Nanobody variants against a CGGC domain-containing protein from Bacillota

Target sequence: MKIAIIACENTNGTCSTMGCFKAYNNRNKAFSIYEKDEDLEMMAFATCDACSKNSDENLLKTAKKLQESGVKRIHLAVCIIKKCTANRAHEIKQIFENHNIEVIEGTH

Starting nanobody (the binder), numbered sequentially along the chain: QVQLVESGGALVQPGGSLRLSCAASGFTVSKYITRWYRQAPGKEREWVAGMLRGGSDTSYEDSVKGRFTISRDDARNTVYLQMNSLKPEDTAVYYCNVIITELYWGQGTQVTVSS

The predicted pose of the binder on its target:
């Protein structure tokens, strides 16, 4: 299965990406839904200012690229879930779902 | 082809009410995120209200909460903005917007609140 992670653009210096990759590599936390022997392909770790109203075009471009690459599921990193309003998180989910991409809230 | 046509803008007195309409064609409004924006002269376009697909989750900019209501009529494929207790600060061109594979905008409708 081809998957991706979507994380906050401003993780530099305040939030390392190691938590997301550690959870993925260990099939831990939100990645515990996957079997250790499941054939997973991490297609992208994309960062964006997803909570901003100016990010819709970039989210749409990302969703199109992931859909065309055969990505079926994304994980929204914990930083997005904690920084965005609940309504904005729901908007992000619907943008990806309208591209036939399932959205899991959380990484670690 | 995707089209959005706003209507219902008018000159009203402070405290008045208006209902804006956004007639949509080329897509089904209930399948996508729809929004209202406004732009006052010399200012950037600002988000006013939004509605998720399915219509049950709505949100509003703080200055319009309790005064404005976004809604939808799926049979007419039309989005509405009910505007109550209008203030001079609400004077703007109002645009509807939809998020499909791209952002689509209407041409706007003028709302003027003046005594």
């Amino acid at each position: 299965m081809k998957i991706a992670i979507i994380a906050c653009e401003n993780t530099n210096g305040t939030c390392s990406t190691m938590g997301c990759f550690k959870a993925y590599n260990n099939r831990n936390k939100a990645f515990s839904i996957y079997e250790k022997d499941e054939d997973l392909e991490m297609m992208a770790f994309a960062t964006c200012d997803a909570c901003s109203k100016n990010s819709d075009e970039n989210l749409l471009k990302t969703a199109k690229k992931l859909q065309e690459s055969g990505v079926k599921r994304i994980h929204l990193a914990v930083c997005i879930i904690k920084k965005c309003t609940a309504n904005r998180a729901h908007e992000i989910k619907q943008i990806f779902e309208n591209h036939n991409i399932e959205v899991i809230e959380g990484t670690h | 082809q995707v089209q959005l046509v706003e209507s219902g803008g008018a000159l009203v007195q402070p405290g008045g009410s208006l209902r804006l309409s956004c007639a949509a064609s080329g897509f089904t409004v209930s399948k996508y995120i729809t929004r209202w924006y406004r732009q006052a002269p010399g200012k950037e376009r600002e988000w006013v209200a939004g509605m998720l697909r399915g219509g049950s989750d709505t949100s509003y900019e703080d200055s319009v909460k309790g005064r404005f209501t976004i809604s939808r009529d799926d049979a007419r494929n039309t989005v509405y903005l009910q505007m109550n207790s209008l203030k001079p600060e609400d004077t703007a061109v109002y645009y509807c917007n939809v998020i499909i594979t791209e952002l689509y905008w209407g041409q706007g409708t003028q709302v003027t609140v003046s005594s």

All structures and binding outcomes below were predicted by computation, and none was measured.

1. Scored Asp57His with Ser59Gln against the starting design, the first incumbent. Predicted verdict: loss. In the binder's CDR2, Asp57 had hydrogen-bonded to target His90, while Ser59 had rested against target Asn87 and hydrogen-bonded to it. The mutant could not be placed reliably on the target, and neither replacement could be blamed alone.

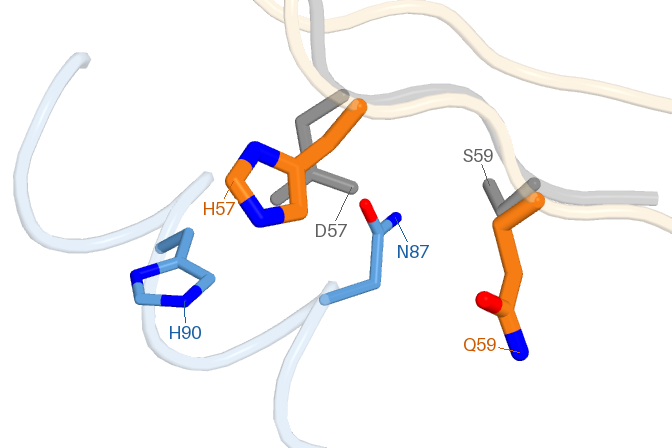
Binder replacements Asp57His and Ser59Gln near target Asn87 and His90, with old side chains in gray, new ones in orange and target residues in blue. Each close-up shows one of several predicted models, with close polar atoms joined by dashes; the text goes by what most predictions agree on, which may be fewer bonds.

2. The model said Arg53Lys weakened the interface. Arg53, in CDR2, had formed a salt bridge with target Glu97 and hydrogen bonds with target Gln94 and Asn98. Lysine kept the positive charge but yielded no dependable pose, so it was apparently not interchangeable with arginine here.

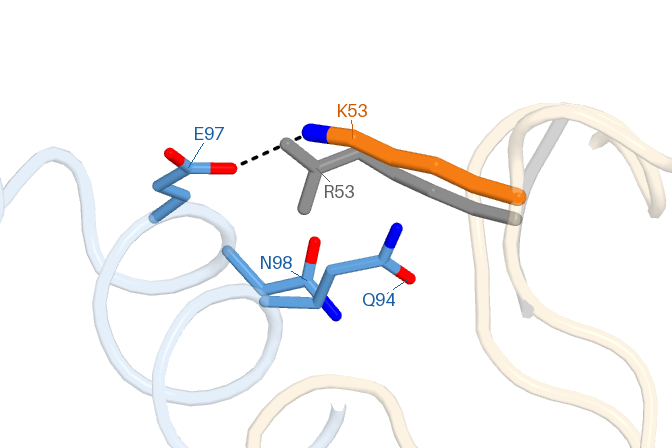
Arg53Lys beside target Gln94, Glu97 and Asn98.

3. Once Asp57Glu was in the sequence, predicted affinity was higher. Binder Glu57 kept the hydrogen bond to target His90 and also reached target Asn87, lying against it and hydrogen-bonding to it. The extra methylene probably let the same acidic group span both polar residues on the target helix. This mutant became the incumbent.

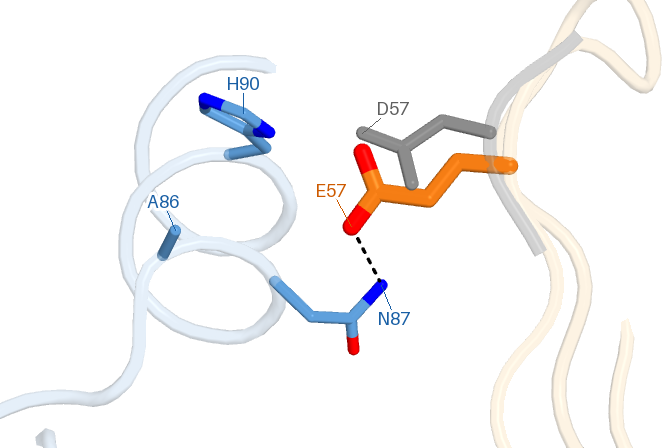
Asp57Glu beside target Ala86, Asn87 and His90.

4. Note on Glu102Lys with Leu103Pro: the pair greatly weakened predicted affinity. In CDR3, Glu102 had only grazed target Leu60, whereas Leu103 had nestled against target Asp56, Glu57 and Leu60. No convincing complex emerged. Proline may have distorted the loop, or the charge reversal may have been costly.

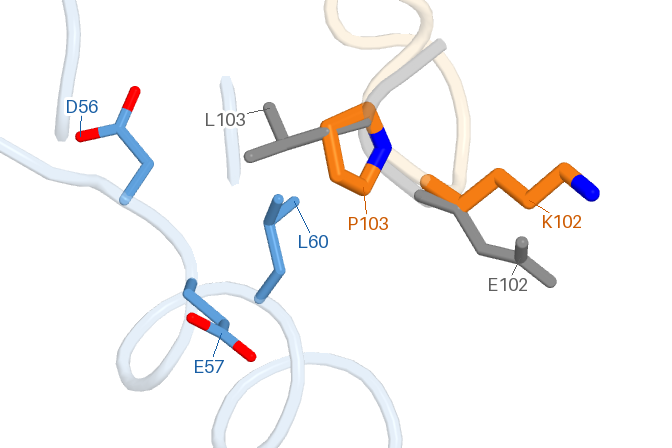
Glu102Lys and Leu103Pro with target Asp56, Glu57 and Leu60.

5. The model suggested that Ser59Gln with Glu102Tyr left affinity far lower than before. The mutant gave up the serine that bonded to target Asn87, added a ring near target Leu60, and had no reliable pose. Both mutants containing Gln59 had lost, hinting that a small polar residue suited this site, though glutamine was not tested alone.

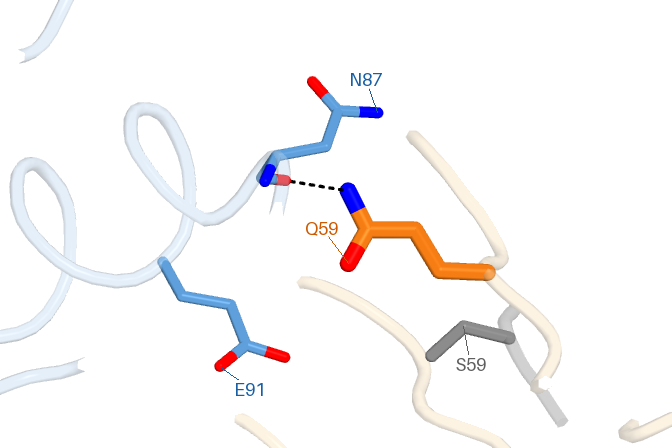
Ser59Gln with target Asn87 and Glu91.

6. The predicted effect of Arg53Gly on binding was about neutral. Glycine kept the backbone hydrogen bond to target Gln94 but shed the side-chain contacts with target Gln94, Glu97 and Asn98. Those contacts evidently added little overall, perhaps because ordering and desolvating an arginine cost about as much as they returned. The incumbent stayed, with Arg53.

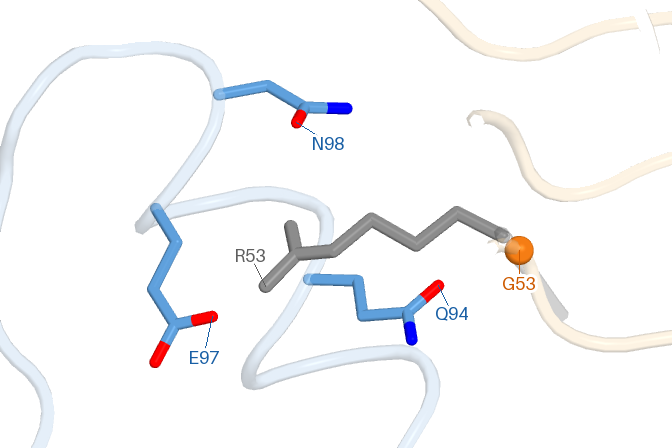
Arg53Gly beside target Gln94, Glu97 and Asn98.

7. Scored Thr101Val. Predicted verdict: large loss. Thr101, in CDR3, had leaned against target His99, and with valine the binder's placement became uncertain. Valine is nearly the same size, with a methyl in place of the hydroxyl. The hydroxyl therefore seemed to matter, although the contacts did not show why.

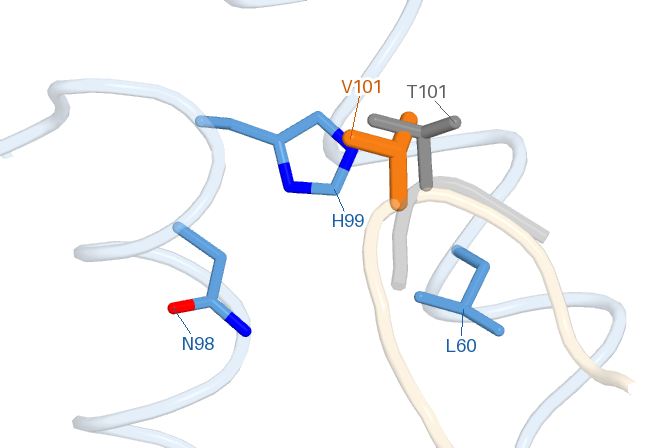
Thr101Val with target Leu60, Asn98 and His99.

8. The model said Ile100Met strengthened the interface. Both isoleucine and methionine at this CDR3 position merely brushed target Leu60 and His99, so local contacts did not explain the gain. Elsewhere, binder Arg35 came to rest against target Lys53, possibly through a small shift in the pose. The new incumbent carried Asp57Glu and Ile100Met.

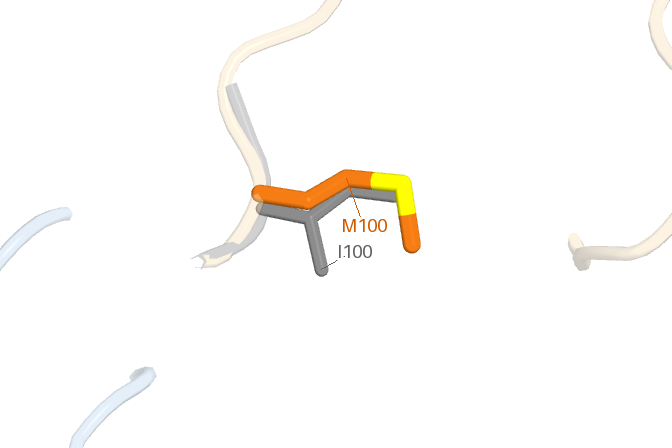
Ile100Met, with no target residue near enough to be drawn.

9. With Arg35Val in the sequence, expected affinity was much lower. Arg35, in CDR1, had touched target Lys53 and formed salt bridges with target Asp56 and Glu91, though it also lay near the like-charged target Arg88. The mutant found no trustworthy pose. A short, nonpolar valine presumably left the acidic residues without a polar partner.

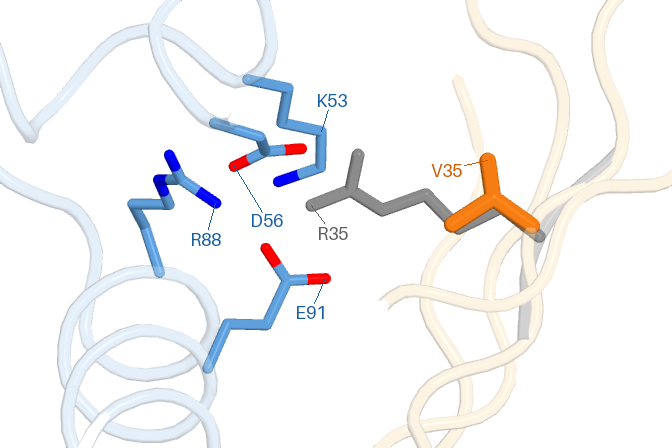
Arg35Val, overlaid on the earlier design's pose, with target Lys53, Asp56, Arg88 and Glu91.

10. Note on Arg53Lys, now in the updated incumbent: it sharply weakened modelled affinity. Lysine retained the backbone hydrogen bond and packing with target Gln94 but made no bonds to target Glu97 or Asn98. Binder Arg35 and Trp47 also lost touch with target Lys53, and binder Glu57 lost its hydrogen bond to target Asn87. Since glycine had been tolerated, the missing arginine contacts were an unlikely explanation on their own. Lysine seemed to unsettle the wider interface.

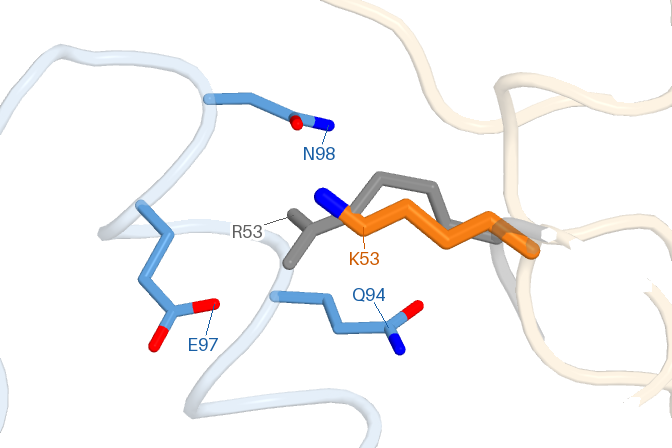
Arg53Lys with target Gln94, Glu97 and Asn98.

11. The model suggested that Tyr32His with Leu103Phe left affinity far below the incumbent's. Tyr32, in CDR1, had made only glancing contact with target Asn98, while Leu103 had fitted against target Asp56, Glu57 and Leu60. No clear binding mode remained. A rigid ring may have fitted poorly in the leucine's place, but the replacements were not separated.

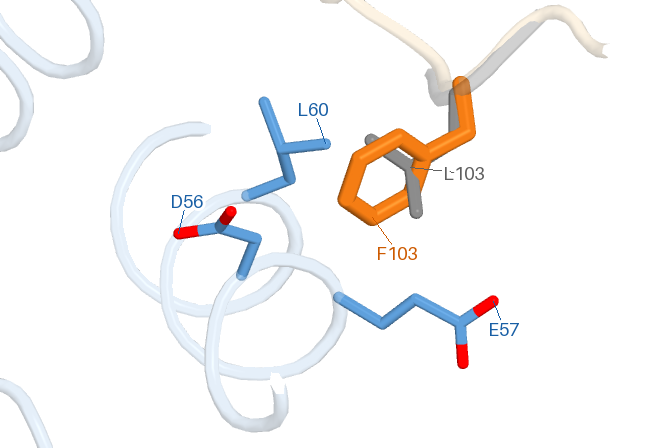
Leu103Phe beside target Asp56, Glu57 and Leu60.

12. The computed effect of Leu52Phe with Leu103Phe on binding was strongly negative. Leu52, in CDR2, had lain across target His90, Glu91 and Gln94, so this mutant enlarged packing residues in both CDR2 and CDR3. It could not be positioned with confidence. Crowding was plausible at either site, and Phe103 had again been tested only in company.

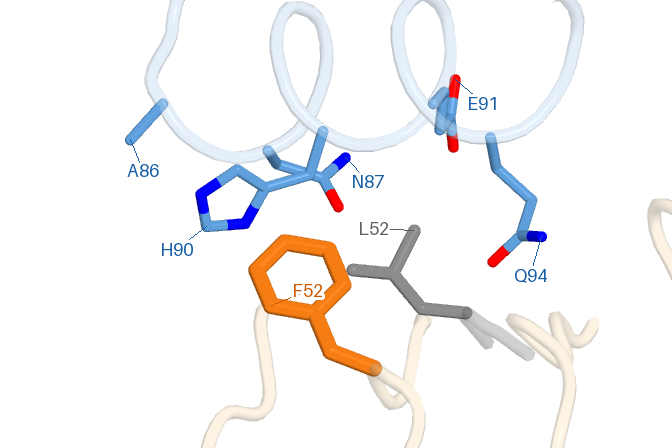
Leu52Phe among target Ala86, Asn87, His90, Glu91 and Gln94.

13. Scored Glu57Val with Thr58Tyr. Predicted verdict: large loss. Binder Glu57 had hydrogen-bonded to target Asn87 and His90, while its neighbour Thr58 had no lasting target contact. The mutant's pose was unresolved. A valine side chain cannot form those bonds, which offered a likely cause, though the bulky tyrosine could also have disturbed CDR2.

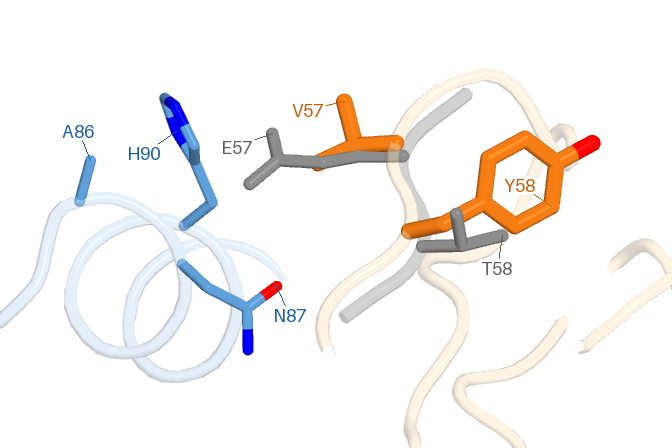
Glu57Val and Thr58Tyr with target Ala86, Asn87 and His90.

14. The model said Arg35Tyr severely weakened the interface. The replacement removed the charge that had paired with target Asp56 and Glu91, and no credible pose resulted. Tyrosine can donate a hydrogen bond, but its long, rigid side chain may have crowded the site or misplaced the hydroxyl.

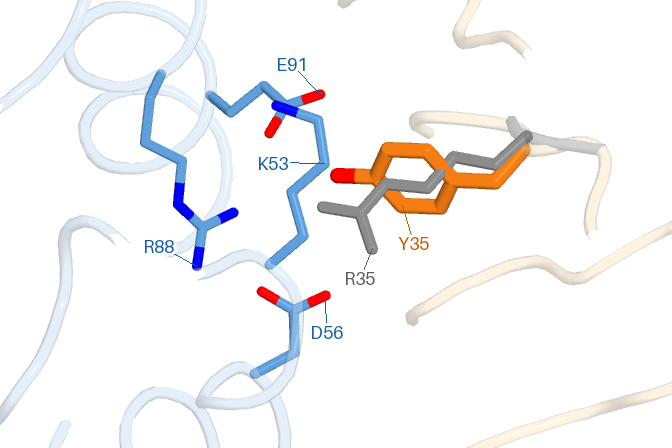
Arg35Tyr, overlaid on the earlier design's pose, with target Lys53, Asp56, Arg88 and Glu91.

15. Once Lys31His and Leu103His were in the sequence, predicted affinity was far lower. In CDR1, position 31 lost its faint contact with target Asn98. His103 still met target Leu60 but no longer target Asp56 or Glu57. Binder Thr101 gained a backbone hydrogen bond to target His99, but binder Ile99 parted from target Ile95, and binder Arg35 from target Lys53. CDR3 appeared to sit differently, although neither replacement was isolated as the cause.

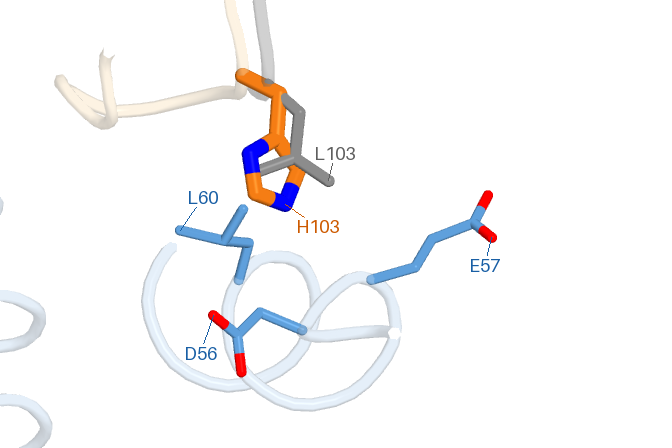
Leu103His beside target Asp56, Glu57 and Leu60.

16. Note on Arg35His with Arg53Gly: the pair improved predicted affinity. His35 hydrogen-bonded to target Glu91, giving up arginine's salt bridges and its contact with target Lys53, but also the like-charge approach to target Arg88. Gly53 kept only the backbone bond to target Gln94. The binder's framework Tyr37 gained a hydrogen bond to the backbone of target Lys53, and binder Ile99 reached target Asp56. Packing was lost between binder Glu57 and target Asn87, and between binder Leu103 and target Leu60. Glycine's earlier neutrality hinted that the compact, polar histidine helped, perhaps by easing repulsion, but histidine was not tested alone. Both replacements entered the incumbent.

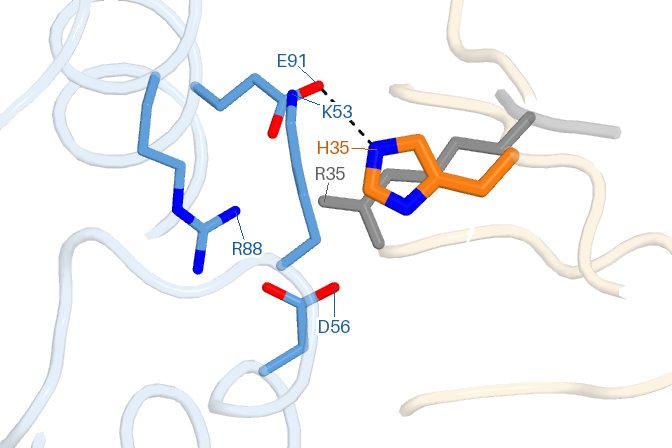
Arg35His among target Lys53, Asp56, Arg88 and Glu91.

17. The model suggested that Leu52Ile left affinity much lower than before. Isoleucine still touched target His90 but lost target Glu91 and Gln94. Binder Tyr37 and Trp47 released target Lys53, and binder Ser59 lost its hydrogen bond to target Asn87. New contacts from binder Glu44 to target Lys53, and from the binder's Thr58 backbone to target Asn87, did not compensate. Branching nearer the backbone probably spoiled the fit against the helix and shifted the binder. The incumbent stayed.

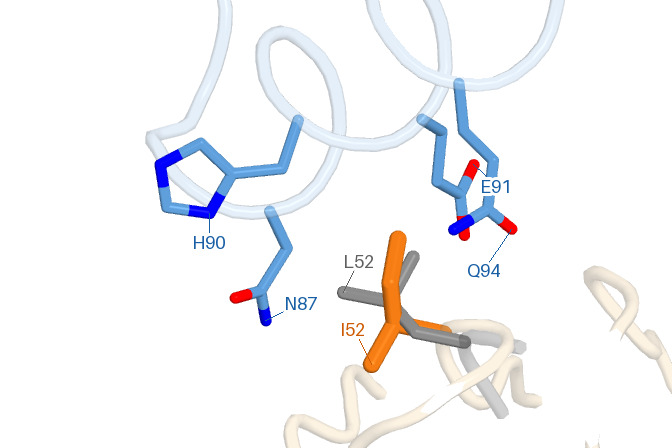
Leu52Ile with target Asn87, His90, Glu91 and Gln94.

The best design overall was mutant 16, carrying Arg35His, Arg53Gly, Asp57Glu and Ile100Met. It was predicted to bind far better than the starting nanobody, and its interface was modelled with moderate confidence.

Final sequence: QVQLVESGGALVQPGGSLRLSCAASGFTVSKYITHWYRQAPGKEREWVAGMLGGGSETSYEDSVKGRFTISRDDARNTVYLQMNSLKPEDTAVYYCNVIMTELYWGQGTQVTVSS

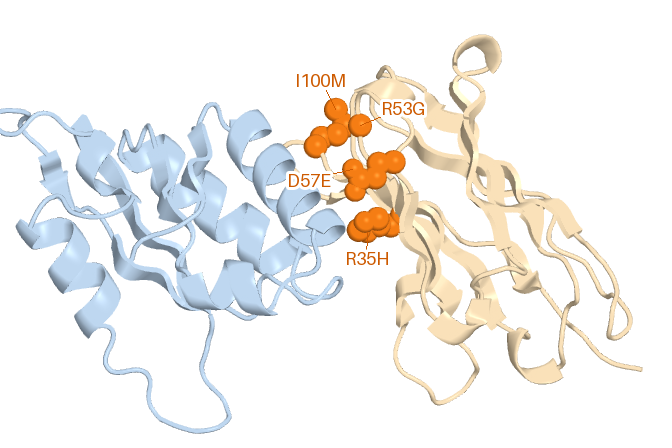
The whole final complex, with the target in pale blue, the binder in pale orange and side chains that differ from the start as orange spheres.

The predictions favored a binder that combined close aliphatic packing with well-placed hydrogen bonds along the target's helices. Binder Leu52 and Ile33 covered target Glu91 and Gln94, with Leu52 also meeting target His90, and leucine's particular shape mattered. Binder position 57 favored glutamate over aspartate for reaching target Asn87 and His90, alongside the small, polar Ser59. The best combination put histidine at binder position 35, facing target Glu91, and glycine at 53, where a backbone bond to target Gln94 appeared sufficient.

In CDR3, the favored design set Ile99 against target Asp56, Leu60 and Ile95, Thr101 against target His99, and Glu102 in a salt bridge with target Lys64. Methionine was preferred to isoleucine at binder position 100, for reasons the contacts left open. Binder framework residues Tyr37 and Trp47 held target Lys53, though they, like Ile33 and Ile99, were never varied.

The predictions disfavored valine or tyrosine at binder position 35, and the seemingly conservative Leu52Ile, Arg53Lys and Thr101Val. Every mutant that replaced binder Ser59, Glu102 or Leu103 also lost, as did those with histidine or valine at 57 or phenylalanine at 52, but these were all paired replacements, so the case against each alone was less certain.